# Substitution trials on a minibinder against Tenascin-R

The target was a fibronectin type-III domain of human Tenascin-R.

Target sequence: SHLHFSHVTSSSVNITWSDPSPPADRLILNYSPRDEEEEMMEVSLDATKRHAVLMGLQPATEYIVNLVAVHGTVTSEPIVGSITTGID

Starting binder sequence: QLALASEYERYLENYPEFAERIRNLFRREFKRRGVSPEERMAITVLIRPRLAISMQQLRESEDEMSEEELDRFLEEIYDDIKRRLERQLRRLQ

Modelled complex:
Amino acid sequence: SHLHFSHVTSSSVNITWSDPSPPADRLILNYSPRDEEEEMMEVSLDATKRHAVLMGLQPATEYIVNLVAVHGTVTSEPIVGSITTGID
Amino acid sequence: QLALASEYERYLENYPEFAERIRNLFRREFKRRGVSPEERMAITVLIRPRLAISMQQLRESEDEMSEEELDRFLEEIYDDIKRRLERQLRRLQ
Repeated sequence: SHLHFSHVTSSSVNITWSDPSPPADRLILNYSPRDEEEEMMEVSLDATKRHAVLMGLQPATEYIVNLVAVHGTVTSEPIVGSITTGID
Repeated sequence: QLALASEYERYLENYPEFAERIRNLFRREFKRRGVSPEERMAITVLIRPRLAISMQQLRESEDEMSEEELDRFLEEIYDDIKRRLERQLRRLQ
């Protein structure tokens, strides 16, 4: 599976993804501007979620987005994508 | 887990020199290997929960530790994280 991006503005993006990881306790969505992984933002999501809306993003900026499923202390292989926000 | 992410940030605030050591480890190894931004983020996300668990374990016992015991515990965490990072970097080959 992979990440799909839609409704991209200068400060926001909708993200969707398809199932099917094995069952997980929750999902973690991570994102940061390219080359700024130390500034990574993290969002914890219910394991049944298949979408998220990121807001407050910088305009004209490439973001690397990562989704992992978590079961206990074990994480899945991440699903990775990138998206560039619009010009303000 | 939400608490896990919060514990990570709080514990790193309490151990700023250790936090800097960890950040420098990642920066150095990523630079040495020329890891892409996507790979850097993916590796960081895989290792961060393990670091958070270790820092939580430290919190549970730190009040009972001598300064020498604390230094040894932090060094063990650093070594564990380094080994995990090296493992992930080998998988890129």

Every structure and binding effect below was computed by a predictive model, not measured.

## Trial 1: E38V+M41L+I53L

These helix 3 positions had no assignable contacts, because the starting binder could not be placed reliably. E38V+M41L+I53L on the target: a predicted wash. The variant was equally hard to place, and the start remained the current lead.

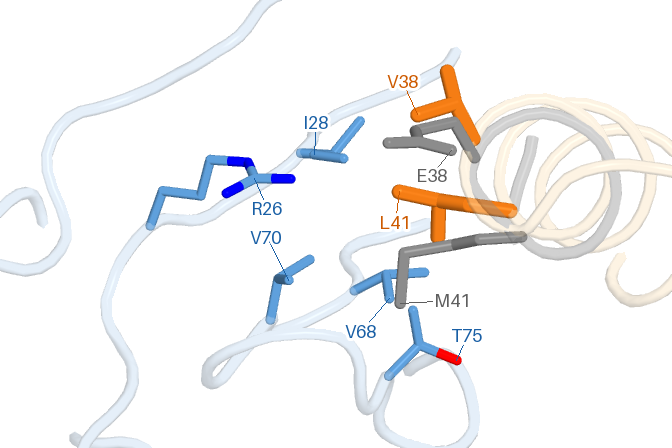
M41L and E38V near target V68, V70 and T75, with the old binder overlaid on the new pose (old side chains gray, new orange, target residues blue). Throughout, dashed lines are the polar contacts of just the one model drawn; only those that persist from model to model count as bonds in the text.

## Trial 2: P49R

Binder P49, in helix 3, likewise had no defined partners. With P49R, predicted binding improved greatly, and this became the current lead. The binder now docked, with R49 against target V70 but near the like-charged target R26. Since proline disrupts helices, its removal may have mattered more than the arrival of arginine.

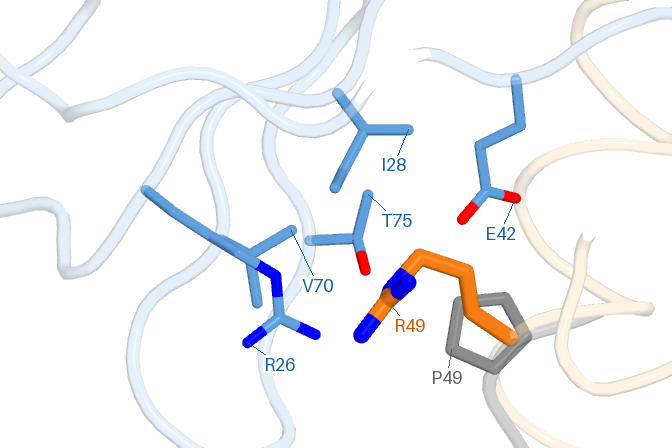
P49R with target R26, V70 and T75.

## Trial 3: L4P+I53V+D63P

Binder L4, in helix 1, shared a backbone hydrogen bond with target E42, I53 rested on target T73, and loop residue D63 had no stable partner. As far as predicted binding went, L4P+I53V+D63P was neutral, and was not kept. P4 met target M41, while V53 lost contact. Binder L2 gained packing on target Y31, V43 and L54, possibly offsetting the losses.

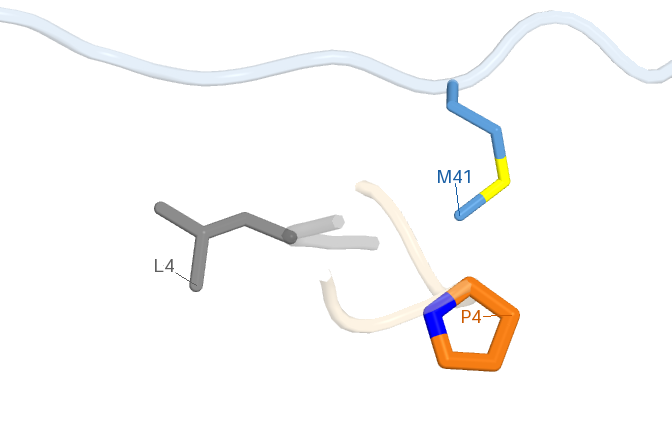
L4P beside target M41, with the old binder overlaid.

## Trial 4: A42W+V45L+I53S

In helix 3, A42 grazed target N66 and P78, V45 sat against target N30, M40 and V68, and I53 touched target T73. Note on A42W+V45L+I53S: predicted binding went down sharply. No reliable docking remained. Larger side chains at 42 and 45 may have crowded the target's sheet, though no substitution was isolated.

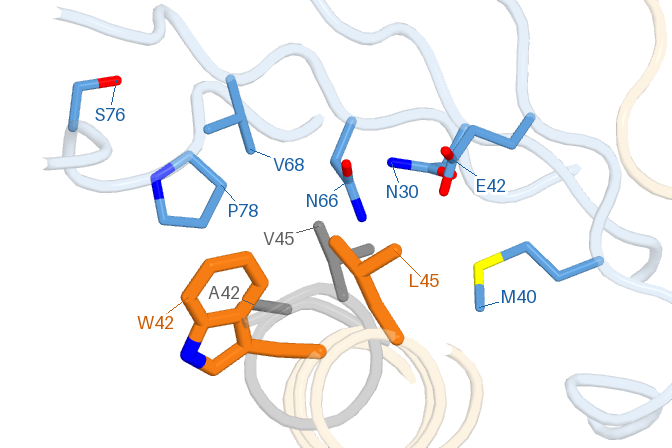
V45L and A42W with target N30, M40, N66, V68 and P78.

## Trial 5: S6N

Binder S6, in helix 1, lay against target E42. With S6N in place, modelled binding was about the same as for the current lead, which was retained. N6 lost that contact, but binder A5 picked up packing and a backbone hydrogen bond with target E42, apparently compensating.

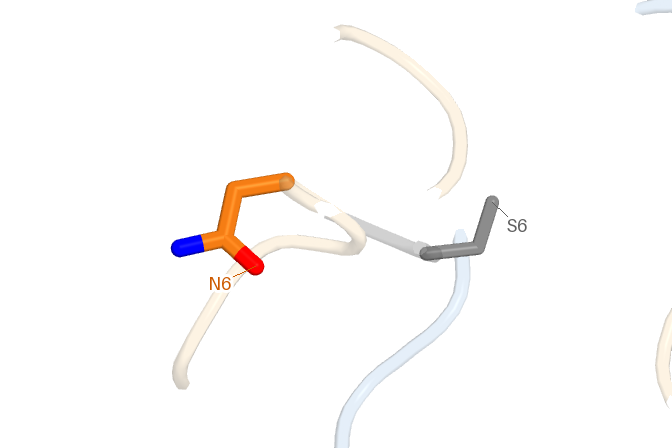
S6N with the old binder overlaid and no target residue in range.

## Trial 6: M41R

Binder M41 reached from helix 3 across target N30, Y31, S32, M40, I64 and N66. M41R on the target: a large predicted impairment. The binder could no longer be placed with confidence. Flexible, nonpolar methionine probably suited this patch, where arginine would have had to bury a charge.

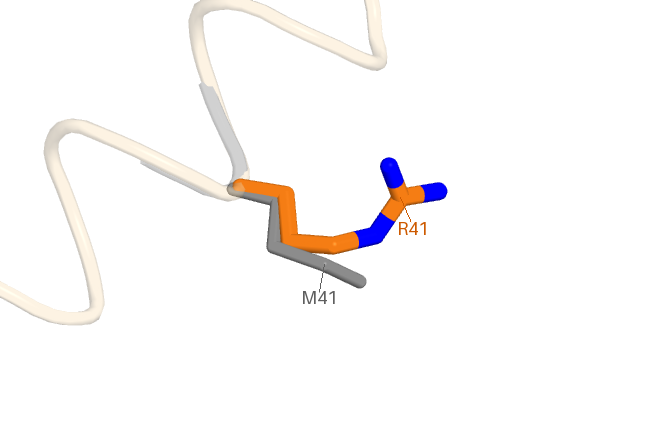
M41R with the old binder overlaid and no target residue drawn.

## Trial 7: Q1Y

The binder's terminal Q1 only brushed target V53 and M55. With Q1Y, predicted binding weakened. Y1 lay against target L45, H51, A52 and V53 and hydrogen-bonded to target K49, but binder V45 lost target V68. The new grip at the terminus may have shifted helix 3 out of its seat.

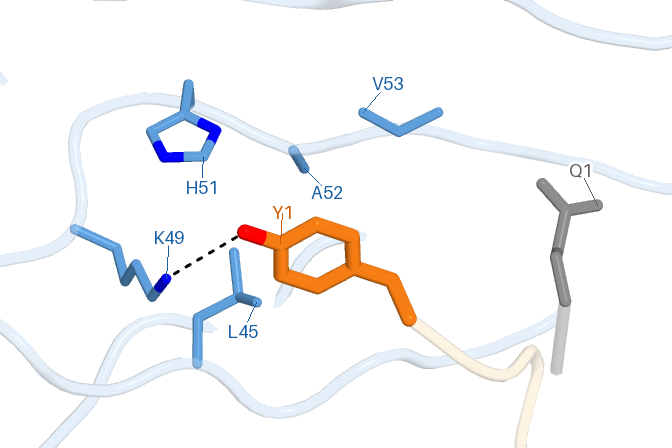
Q1Y among target L45, K49, H51, A52 and V53, with the old binder overlaid.

## Trial 8: Q1I+L4N+V45Q

Binder Q1 skimmed target V53 and M55, L4 bonded to the backbone of target E42, and V45 contacted target N30, M40 and V68. For computed binding, Q1I+L4N+V45Q was strongly detrimental. Docking became uncertain. A longer, polar glutamine in valine's place was a plausible cause, but the other substitutions could have contributed.

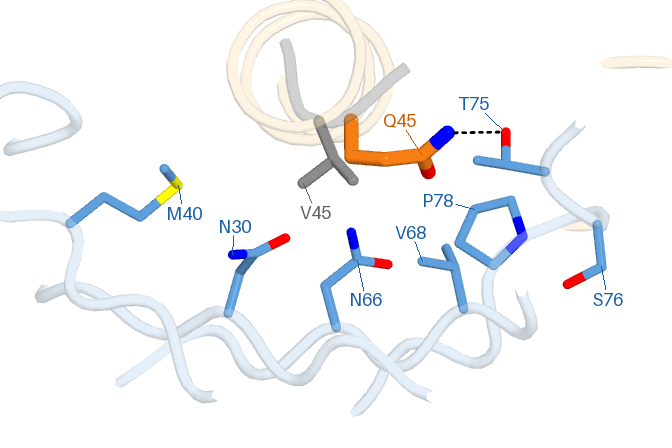
V45Q with target N30, M40, N66 and V68.

## Trial 9: R27N

Binder R27, in helix 2, formed a salt bridge with target E38. Note on R27N: predicted binding fell steeply. No dependable pose was found. Short, neutral asparagine presumably could not replace arginine's reach and charge beside this acidic target loop.

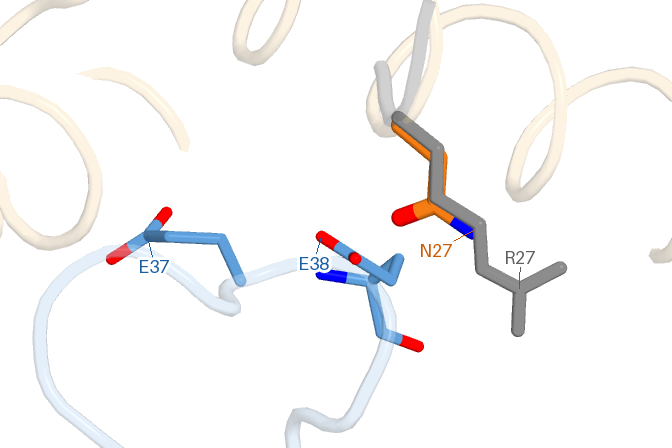
R27N near target E37 and E38, with the old binder overlaid.

## Trial 10: Q1S+L4Y+R27Y

Binder Q1 lightly touched target V53 and M55, L4 bonded to target E42, and R27 paired with target E38. With Q1S+L4Y+R27Y in place, predicted binding was weaker than for the current lead. S1 met target V43 and Y4 met target E42. Y27 had no lasting partner, and binder R48 lost its hydrogen bond to the target E38 backbone. Releasing that loop probably hurt, yet the binder still docked, so the missing salt bridge alone did not explain the severity of R27N.

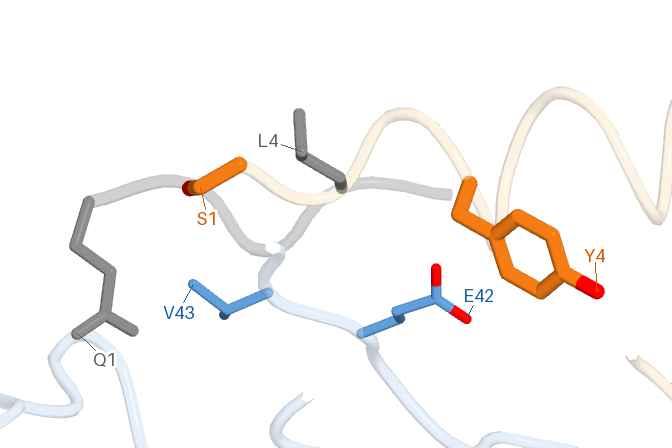
Q1S and L4Y near target E42 and V43, with the old binder overlaid.

## Trial 11: L46I+R49F+Q88R

In helix 3, L46 touched target T75, and R49 lay on target V70 near target R26. Q88, in helix 4, had no regular contact. L46I+R49F+Q88R on the target: a large predicted improvement, and all three were carried forward.

I46 contacted target P78, F49 spread over target V70, T73, V74 and T75, and R88 formed a salt bridge with target E77. Binder A42 also settled against target P78. Broader packing, relief of charge repulsion and the new ion pair could all have helped.

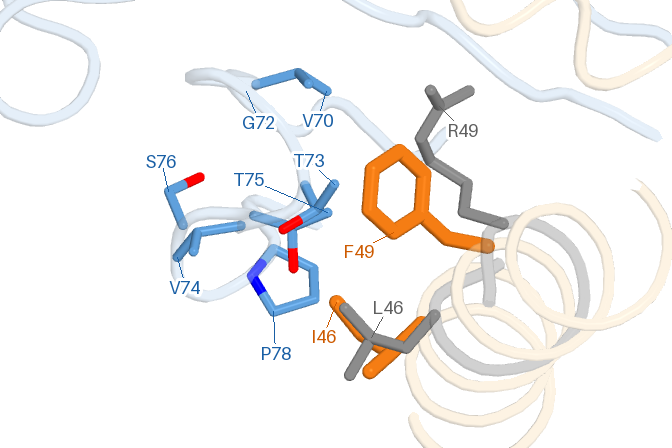
R49F and L46I with target V70, T73, V74, T75 and P78.

## Trial 12: L4Y+R27N+F49M

Binder L4 now lay against target I28 and E42, R27 paired with target E38, and F49 covered target V70 and T73 to T75. With L4Y+R27N+F49M, modelled binding weakened drastically. The binder lost its reliable placement. R27N alone had done the same earlier, so methionine at 49 could not be judged separately.

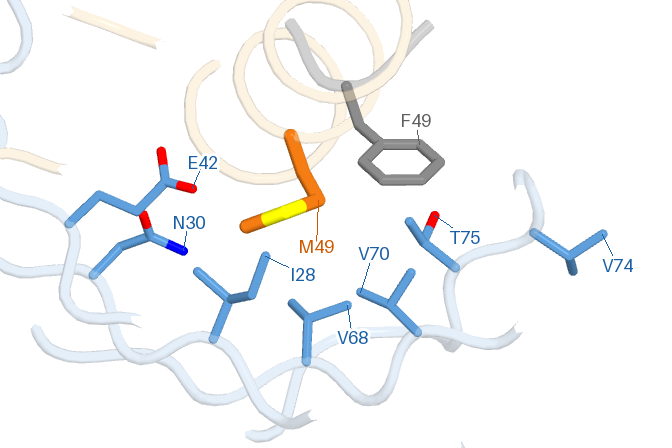
F49M with target V68, V70, V74 and T75.

## Trial 13: L4R+F49N+R88M

Binder L4 touched target I28 and E42, F49 covered target V70 and the adjoining loop, and R88 paired with target E77. As far as predicted binding went, L4R+F49N+R88M was highly detrimental. R4 made a backbone hydrogen bond with target E42, N49 retained only target T75, and M88 had no stable partner. Reduced nonpolar packing and the lost salt bridge probably shared the blame.

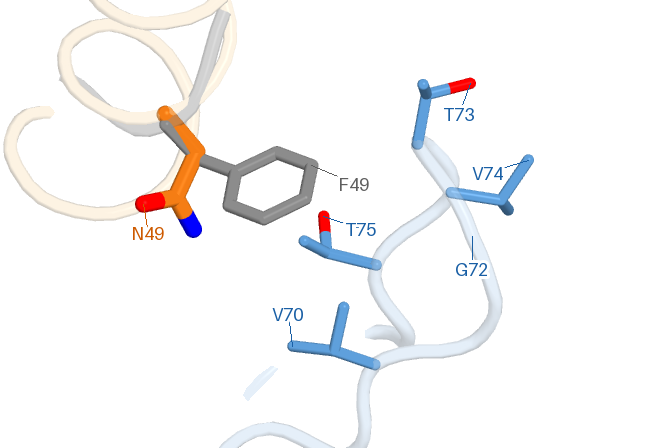
F49N with target V70 and G72 to T75.

## Trial 14: A3N

Binder A3, in the N-terminal loop, made no consistent target contact. Note on A3N: predicted binding went up slightly, making this the current lead. N3 also had no partner, and binder R50 lost a hydrogen bond to the target T73 backbone. The contacts did not explain the gain.

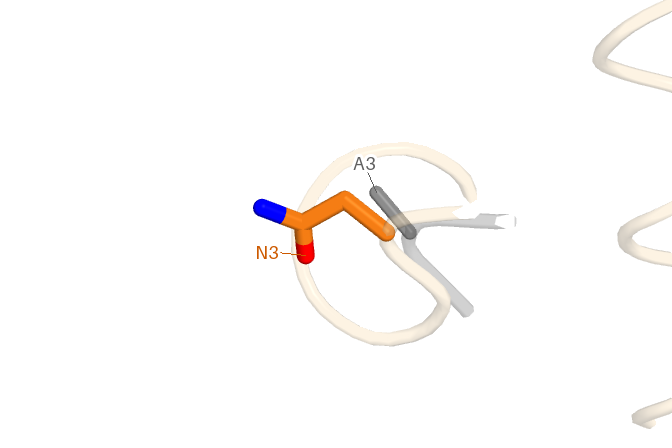
A3N, with no target residue close enough to draw.

## Trial 15: R87E

Binder R87, in helix 4, had no persistent target contact. With R87E in place, expected binding was about the same as for the current lead, and the substitution was dropped. E87 was also unengaged, which probably explained why a charge reversal was tolerated.

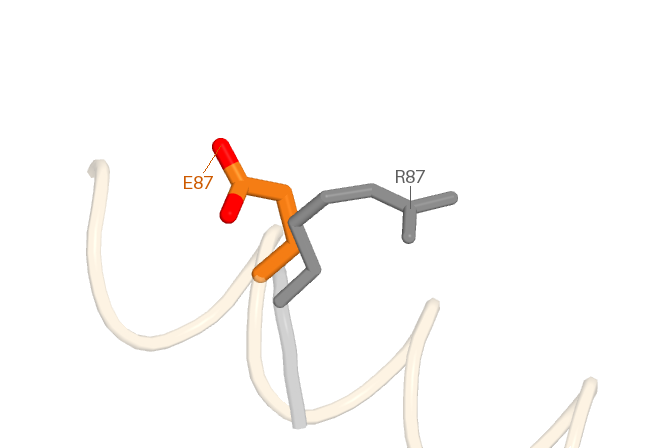
R87E, with no target residue in range.

## Trial 16: F49R

Binder F49 lay across target V70, T73, V74 and T75. F49R on the target: a large predicted impairment. R49 kept target V70 and hydrogen-bonded to target T75, but again approached the positive target R26. Because binder I46 and R88 remained, this reversal isolated position 49, suggesting that an uncharged ring suited the patch far better.

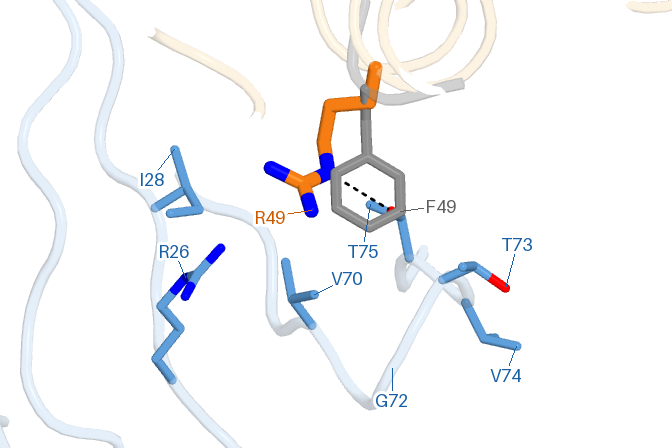
F49R with target R26, V70 and G72 to T75.

## Trial 17: L2D

The backbone of binder loop residue L2 hydrogen-bonded to target R26. With L2D, predicted binding weakened. Despite its opposite charge, D2 only grazed target R26, and binder L4 lost target I28. Aspartate may have unsettled the N-terminal segment without earning a salt bridge.

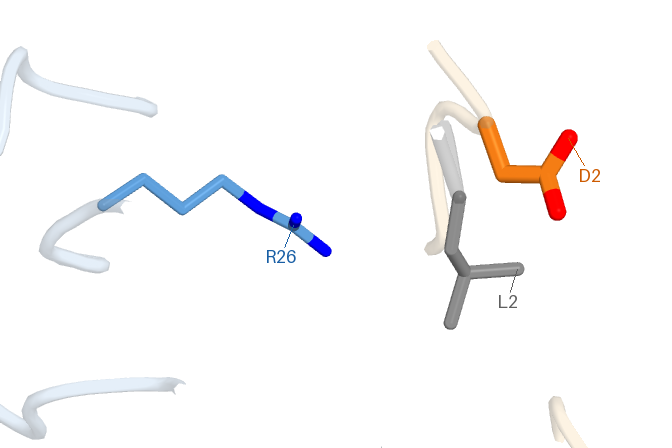
L2D beside target R26.

## Trial 18: T44I

Binder T44, in helix 3, rested on target M40. For modelled binding, T44I was detrimental. I44 touched target E37 and M40, but binder M41 lost target S32, L4 lost target I28, and R48 lost its bond to the target E38 backbone. The extra nonpolar bulk beside the acidic loop probably displaced more useful contacts.

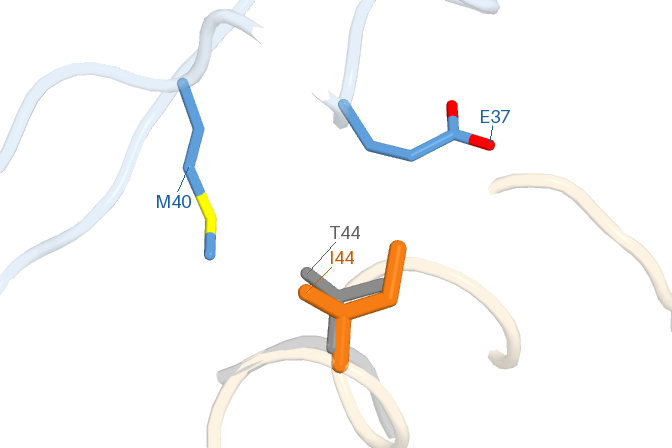
T44I with target E37 and M40.

## Final design: A3N+L46I+P49F+Q88R

The best design came from trial 14. It had a confidently modelled interface and was predicted to bind far better than the start.

Final binder sequence: QLNLASEYERYLENYPEFAERIRNLFRREFKRRGVSPEERMAITVIIRFRLAISMQQLRESEDEMSEEELDRFLEEIYDDIKRRLERRLRRLQ

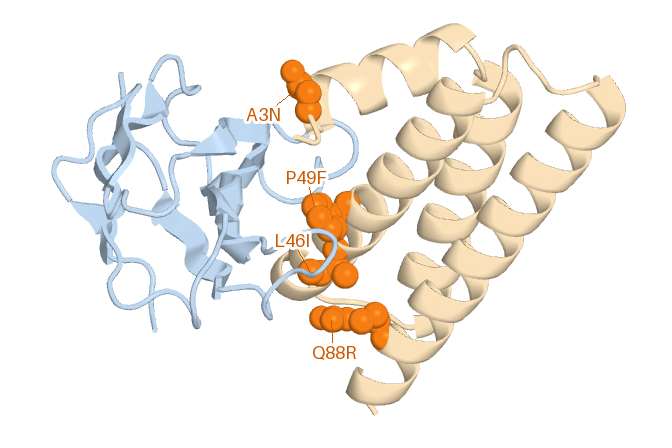
The final complex, with the target pale blue, the binder pale orange and the side chains of A3N+L46I+P49F+Q88R as orange spheres.

## What the target wants from a binder

The predictions favored a proline-free helix 3 presenting a nonpolar face to the target's sheet. Flexible M41 spanned target Y31, S32, M40, I64 and N66, compact V45 fitted against target N30, M40 and V68, and A42 and I46 met target P78. Aromatic F49 covered target V70 and T73 to T75. The evidence was clearest at 41 and 49, where single substitutions were tested.

Around this face, the predictions favored arginines opposite acidic target loops: R27 with target E38, R40 with target D35 and E37, and R88 and R91 with target E77. Of these, only R27 was tested alone.

They disfavored arginine in place of binder M41 or F49, asparagine at 27, isoleucine at 44, aspartate at 2 and tyrosine at 1, as well as combinations that enlarged 42 or 45. Added contacts at the periphery did not pay when helix 3 lost its own hold on the sheet.